The binder covered a patch on 3-phospho-D-glycerate guanylyltransferase from a Rhodospirillaceae bacterium, where two stretches of the target chain lay side by side. One was the end of a helix running into a proline-containing loop. The other was a helix that began with two serines and exposed glutamates, alanines and a lysine along its length. The binder was a helical minibinder of 82 residues.

Target sequence: MWAVLPAKDFRNAKKRLSPALSPQERQSLFAIMLEDVLEAAVNAPSLDGVMVVTRDPQAASLARKYNVEVNNEPSNDGQSAAVARAVYQLNQSRRNGILTLPGDTPNLRSSEIEAIIAKHPPGPAMSIVPSHDKLGSNCIALTPPNLIPFHFGHESFQPHLDEATKRHIDPVVHLDLPGIGLDIDTPADLVRFLREDGETRTHKYLRESGIAKNFLSKQNMPGTA

Starting binder sequence: MPDFASMSDRELDEFIRRAARSGELPDVADFRLAMVIAMERAHASGRDLEELEDILLAYVERHGSSPALERLLRLLRRKRRR

Predicted structure:
């Protein structure tokens, strides 16, 4: 099983945080979140390797700091195209499975990756973790790596389930993994993340930069929940 | 597969020690998951990881090793030095 981590361009990262964070703060936050995800991935003993797919030199440099493979994208064609490139490379290397990870889930634990892999059936098989709102796809594990086409983007959870149905595969759905389930995209997500004290690099950055104090002092709430 | 994430520290410790001492635990993936959770809990609380390394070595001696168990051992040893 290889982890595949698409990493978007840091300069344009997390635009929905722009009302609350400067461009420099968003860029720093995204880099630090990616570092937390990489640490969790390299510390998951059931992963045979980790691959970052990116065209961003900062993401590539960060991946090399963790001794993970880098697949350089020629263009920014979106998350599905990035993962498809990794699938092609891993199939050429005869790897038997992939597990996709987002770069914006800083509470990801290595034990969550291990739990997904422990329940993943012998192939052909799919395991999936939705986003916390049950609309997106925060993790997809596939055996073989090319089992389905990817539909990352708006409300991708059901489209991925539909691909399994077409292939007569009963997917393993993980509804209650709190680390990988919390992607940080909006100010409400950031408030949700900060409500629990933690020792991630992301927690430390938000405390030391003063960002956490600003959010908690204003009593900002998650969306409508 | 047991719900290791909801186990107390004592329940989890009893599970991993029993697996290392006997052949009664049939699934290495369950042992590996339980060990990773135990390691994360101990590290977060500042507890020493020496006992977890000893349990893993006993398991490997009794049941054999794998690439994943070797990676887990290297991880435990790395975190102990810190």

Every effect on binding described here, like every structure, was predicted by computation rather than measured.

At the start, the binder's second helix lay along the target helix running from Ser110 to Lys119, and its fourth helix met the target loop around Pro45. A script chose the mutations and applied them to the template, meaning the best design up to that point.

Trial 1 paired R32S with E40H, and predicted affinity fell sharply. In the template, binder Arg32 rested against target Pro45, hydrogen-bonded to Ser46 and formed a salt bridge with Glu114. Binder Glu40 hydrogen-bonded to the backbone of target Ser110 and Ser111, a natural place for a carboxylate because the first turn of a helix has unpaired amide groups. The variant could not be placed reliably on the target, and either loss could have been responsible.

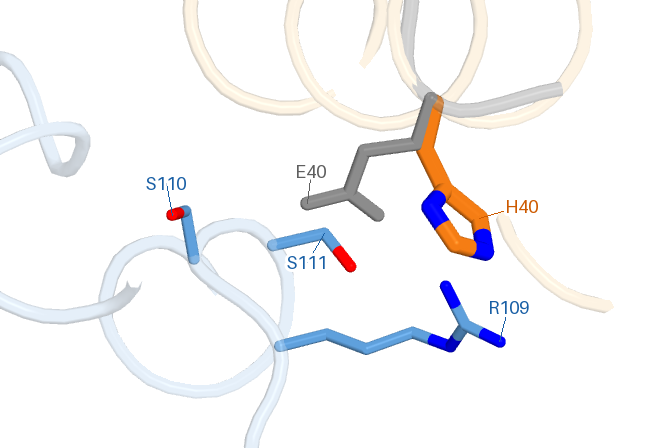
E40H overlaid on the template's pose near target Arg109, Ser110 and Ser111, with the old side chain gray, the new one orange and the target's residues blue. Each close-up shows one of several predicted models, with close polar atoms joined by dashes; only those that persist from model to model count as bonds in the text.

In trial 2, V36A and R78F caused a large fall in predicted affinity. Binder Val36 had sat among target Pro45, Ser110, Ser111 and Glu114, bridging both halves of the site, while binder Arg78 only grazed target Asn43. No dependable bound arrangement emerged. Alanine probably left the central space underfilled, although the phenylalanine may also have contributed.

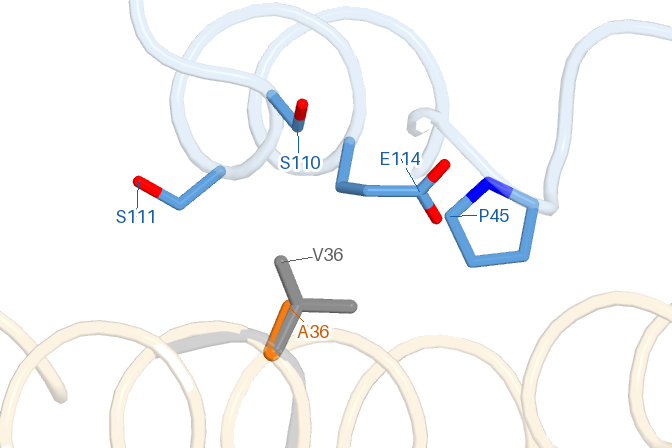
V36A overlaid on the template's pose among target Pro45, Ser110, Ser111 and Glu114.

Trial 3 combined L33A with E40H, and predicted affinity dropped far below the template's. Binder Leu33 had covered target Ser111, Glu114 and Ala115. Alanine offered much less nonpolar surface, and histidine lacked the negative charge of binder Glu40, which together may explain why the binder's position became uncertain.

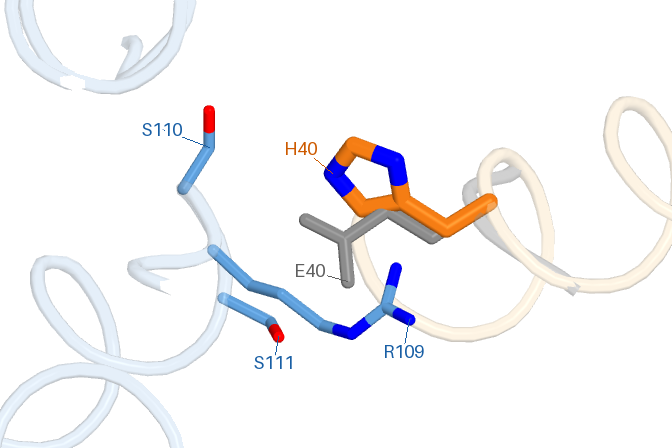
E40H superimposed on the template's pose beside target Arg109, Ser110 and Ser111.

M1A and V36A, in trial 4, lowered predicted affinity steeply. Binder Met1 had reached from the N-terminal loop to target Lys119, so this pair trimmed both an edge contact and a central one. The modelled complex was unreliable. A second fall with V36A cast suspicion on that mutation without isolating it.

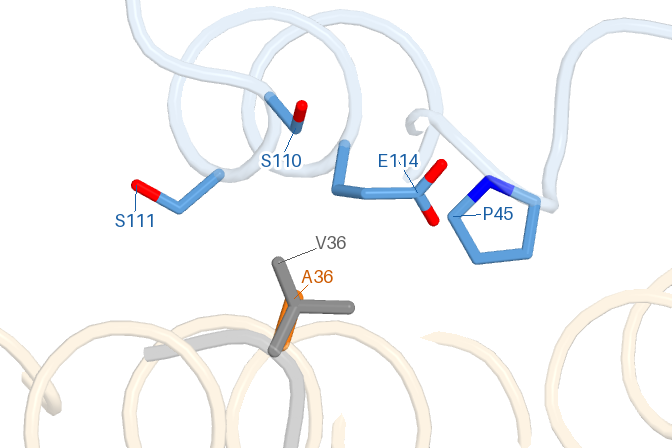
V36A with target Pro45, Ser110, Ser111 and Glu114.

Trial 5 changed the fourth helix with R71Q and L72I, and predicted affinity fell a long way. Binder Arg71 had hydrogen-bonded to the backbone of target Pro45 and Leu47 and formed a salt bridge with Asp48. The shorter, neutral glutamine kept only its packing against target Pro45, which binder Ile72 touched just as the leucine had. Binder Arg32 also lost its contact with target Pro45 and its salt bridge to Glu114, suggesting that the disturbance spread beyond the mutated helix.

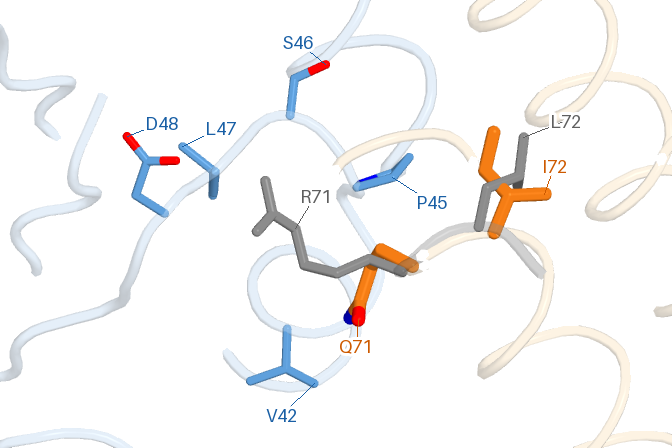
R71Q and L72I beside target Val42, Pro45, Ser46, Leu47 and Asp48.

With E40D and K79N in trial 6, predicted affinity was much lower. Binder Lys79 had made only glancing contact with target Asn43, so position 40 was the likelier cause. Aspartate kept the charge but was one carbon shorter, perhaps too short to reach the backbone of target Ser110 and Ser111. The structure was too uncertain to confirm this.

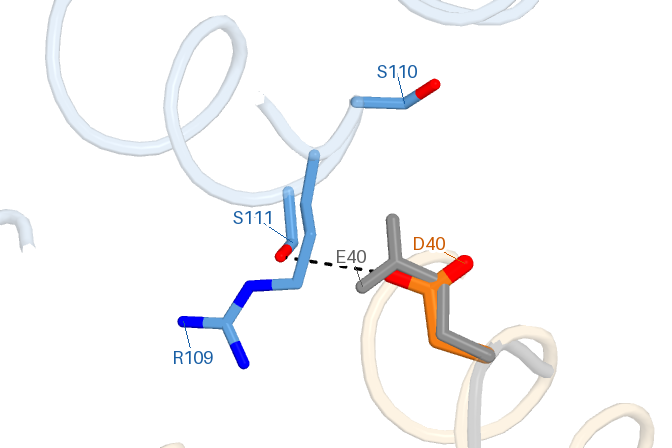
E40D near target Arg109, Ser110 and Ser111.

Trial 7 introduced V36T and E40N, which brought a severe drop in predicted affinity. Threonine resembled binder Val36 in shape but put a hydroxyl where a methyl had been, and asparagine had neither the reach nor the charge of binder Glu40. Both were plausible costs, though there was no trustworthy complex in which to examine them.

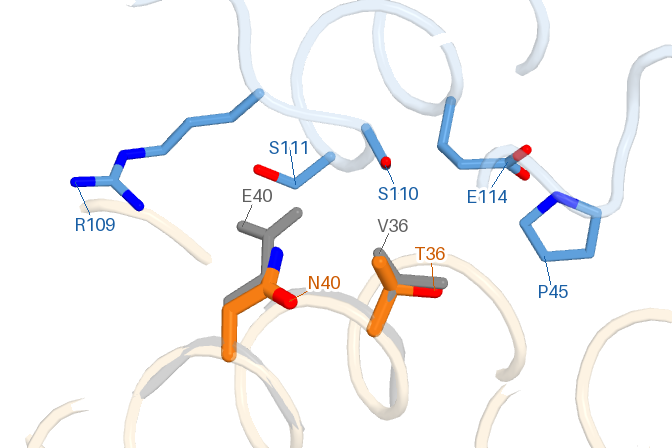
V36T and E40N overlaid on the template's pose with target Pro45, Arg109, Ser110, Ser111 and Glu114.

E40R and A68P followed in trial 8, and predicted affinity fell heavily. Arginine could not accept hydrogen bonds from the target backbone as glutamate had. Binder Ala68 had only brushed target Pro45 and Ser46, but a proline there might have distorted the fourth helix. The variant had no well-defined position on the target.

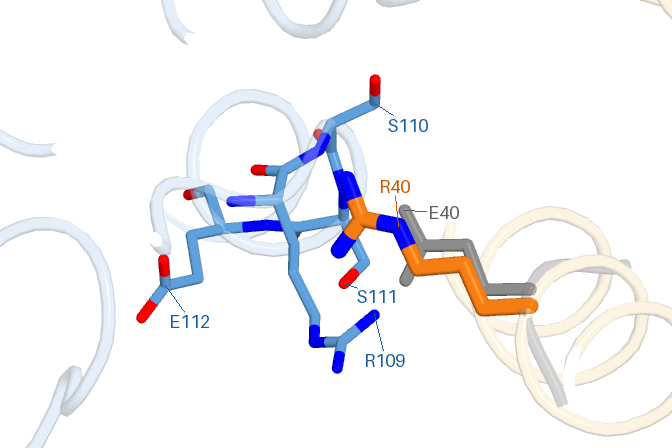
E40R superimposed on the template's pose near target Arg109, Ser110, Ser111 and Glu112.

Trial 9 made E14R and L33V, and predicted affinity rose. Binder position 14, in the first helix, had no lasting contact with the target as either residue. Binder Val33 touched target Glu114 alone, giving up the leucine's contacts with Ser111 and Ala115, while binder Met1 gained a contact with target Ala115. These contacts did not readily explain the rise, and neither mutation could be credited separately. Both were carried into the new template.

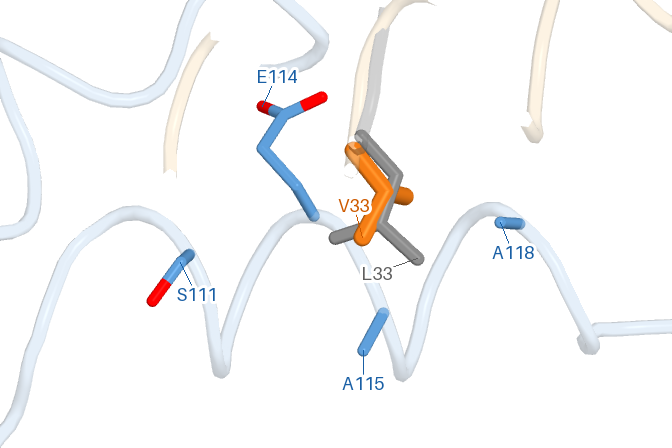
L33V facing target Ser111, Glu114, Ala115 and Ala118.

In trial 10, V36L with E40H sent predicted affinity far below that of the new template. Leucine kept binder position 36 nonpolar but may have been too bulky for the space between target Pro45 and Ser111. The evidence against it was weak, however, because the docking was uncertain and E40H had already featured in two large falls.

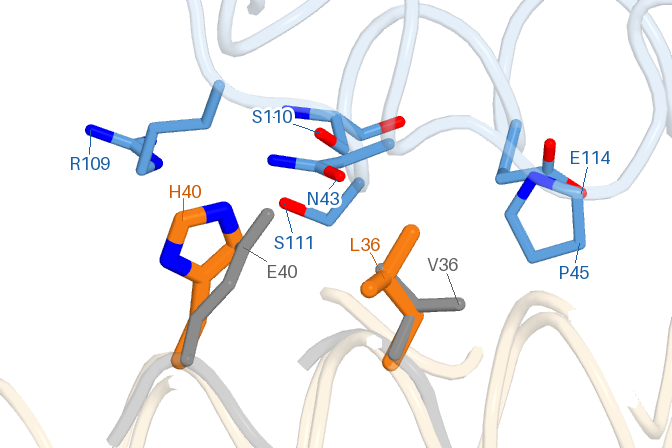
V36L and E40H among target Asn43, Pro45, Arg109, Ser110, Ser111 and Glu114.

L75I and R82Q, in trial 11, raised predicted affinity. Binder Leu75 had lain against target Asn43, and isoleucine kept that contact while also reaching Pro45. Branching closer to the backbone may have fitted the proline ring better. Binder position 82 made no persistent target contact before or after, although an effect of removing its charge could not be excluded. The template took on both mutations.

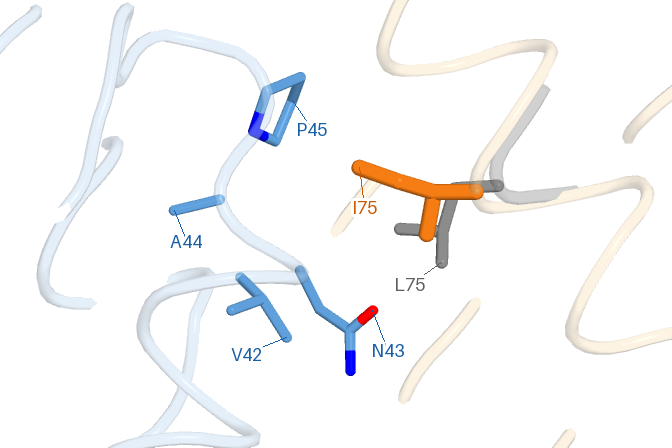
L75I beside target Val42, Asn43, Ala44 and Pro45.

Trial 12 tested M1V and E40R, and the fall in predicted affinity was large. In this template, binder Met1 touched target Ala115 and Lys119, and binder Glu40 lay against target Arg109 as well as bonding to the two serines. An arginine at position 40 would have brought like charges together and removed the hydrogen-bond acceptor, a likely reason that no convincing complex was obtained.

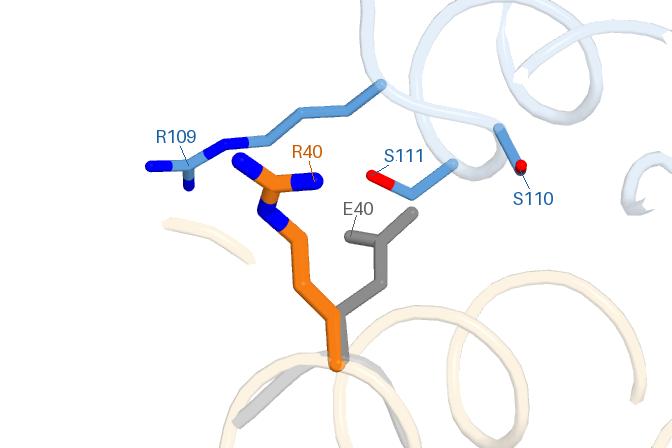
E40R overlaid on the template's pose beside target Arg109, Ser110 and Ser111.

After V33A and R78E in trial 13, predicted affinity fell sharply. Binder Val33 had rested on target Glu114, and binder Arg78 by now hydrogen-bonded to target Asn43. Neither replacement held a stable contact. Packing was also lost between binder Ala29 and target Ala118, and between binder Arg32 and target Glu114, as though the second helix had loosened.

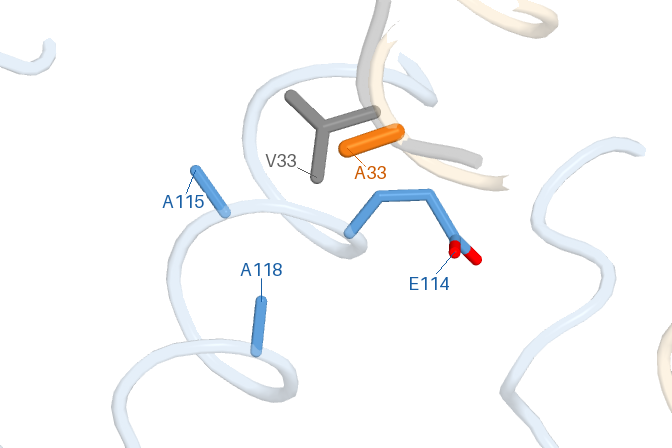
V33A facing target Glu114, Ala115 and Ala118.

Trial 14 joined V33I to V36K, and predicted affinity plunged. Isoleucine was a modest enlargement beside target Glu114, whereas lysine put a long, charged side chain into the central space that binder Val36 had filled. The lysine seemed the likelier cause, despite the nearby target glutamate, but the variant's placement was too doubtful to interpret.

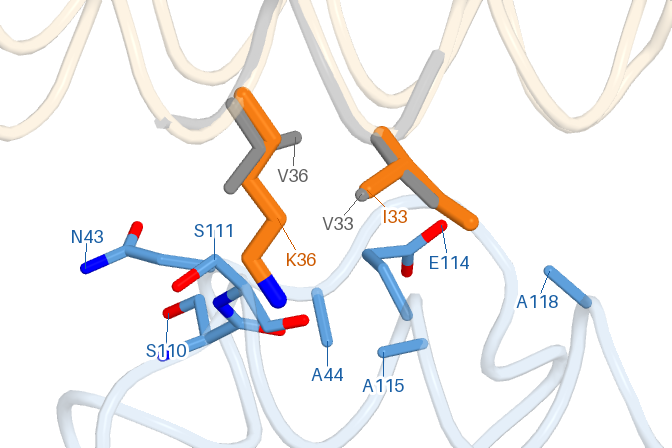
V33I and V36K overlaid on the template's pose with target Asn43, Ala44, Ser110, Ser111, Glu114, Ala115 and Ala118.

V33A and E40K, in trial 15, greatly reduced predicted affinity. Alanine shortened the side chain that had met target Glu114, and lysine reversed the charge facing target Arg109 and the start of the helix. No reliable binding mode was found, in keeping with the trials that put arginine at binder position 40.

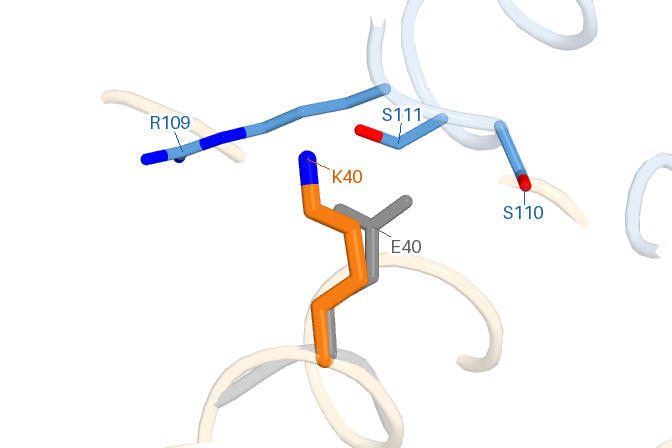
E40K superimposed on the template's pose near target Arg109, Ser110 and Ser111.

In trial 16, E40S and R78L left predicted affinity far lower. Binder Ser40 kept none of the glutamate's contacts with target Arg109, Ser110 and Ser111, presumably because it was too short. Binder Leu78 could not replace the hydrogen bond to target Asn43, and binder Val36 lost touch with target Glu114. Both contacting helices had thus given up polar links at once.

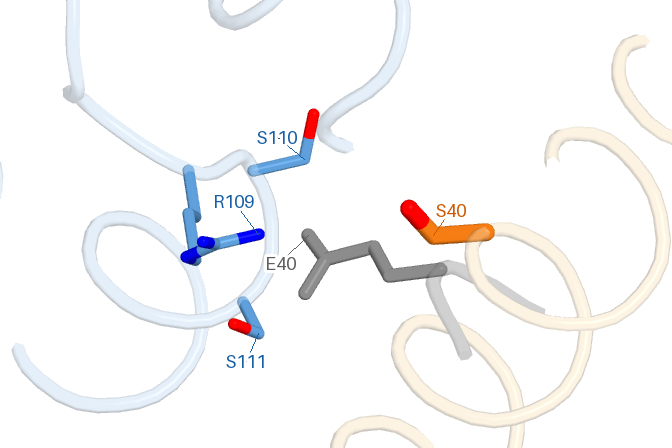
E40S with target Arg109, Ser110 and Ser111.

Trial 17 brought in A5F and L25K, and predicted affinity went up. Binder Ala5, in the N-terminal loop, had made no sustained contact, but phenylalanine spread across target Ser111, Glu112, Ala115 and Leu177. Binder Val33 also gained a contact with target Ala115. Binder position 25 stayed out of the interface as either residue, so the surface newly covered by the ring was the more plausible explanation, though it was not tested alone. Both mutations entered the template.

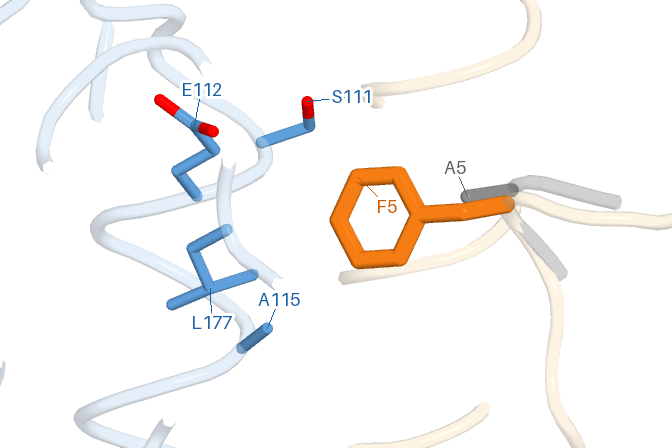
A5F beside target Ser111, Glu112, Ala115 and Leu177.

Trial 18 combined R32N with R71Q, and predicted affinity was essentially unchanged. Binder Asn32 only skimmed target Ser46 and Glu114, and binder Gln71 retained just its contact with target Pro45, so the hydrogen bonds and salt bridges of both arginines were gone. The contacts did not explain why this cost so little. Exposed polar pairs often contribute modestly because water competes for them, and the fall with R71Q in trial 5 may have depended on L72I or on the earlier template. Neither mutation was kept.

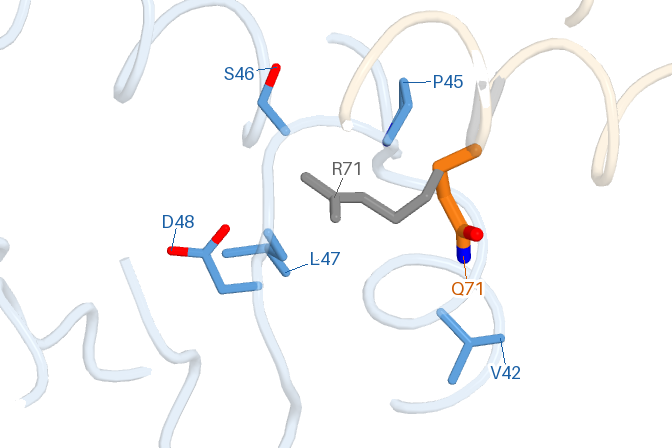
R71Q near target Val42, Pro45, Ser46, Leu47 and Asp48.

The best design overall came from trial 17 and carried A5F, E14R, L25K, L33V, L75I and R82Q. Its predicted affinity was far above that of the starting binder, and its interface was modelled with confidence.

Final binder sequence: MPDFFSMSDRELDRFIRRAARSGEKPDVADFRVAMVIAMERAHASGRDLEELEDILLAYVERHGSSPALERLLRILRRKRRQ

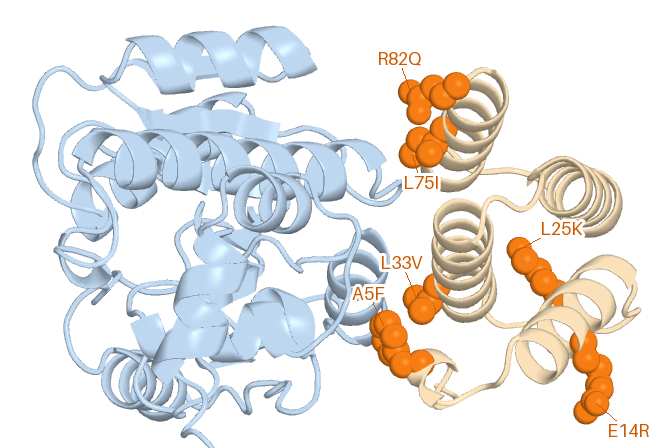
The whole final complex, with the target pale blue, the binder pale orange and the side chains that differ from the start as orange spheres.

Above all, the predictions favored keeping glutamate at binder position 40, where it capped the target helix at Ser110 and Ser111, and valine at binder position 36, between that helix and target Pro45. Every variant with His, Asp, Asn, Ser, Arg or Lys at 40, or with Ala, Thr, Leu or Lys at 36, had much lower predicted affinity. Mutations always came in pairs, so the case rested on repetition, but it pointed to a long acidic side chain at 40 and a compact, branched, nonpolar one at 36.

Around that centre, the favored designs had nonpolar side chains on the binder: an aromatic ring at 5 reaching target Ala115 and Leu177, valine at 33 over target Glu114 and Ala115, and leucine at 72 and isoleucine at 75 against target Pro45. At the rim of the best design, binder Arg78 hydrogen-bonded to target Asn43 and binder Lys79 formed a salt bridge with target Glu39, although their separate worth was unknown. Binder Arg32 and Arg71 could give way to neutral amides in that design with little predicted effect. The predictions argued against shortening, neutralizing or reversing the acid at binder position 40, changing the size or polarity of 36, and cutting 33 down to alanine, and they gave no support for replacing the arginine at 78.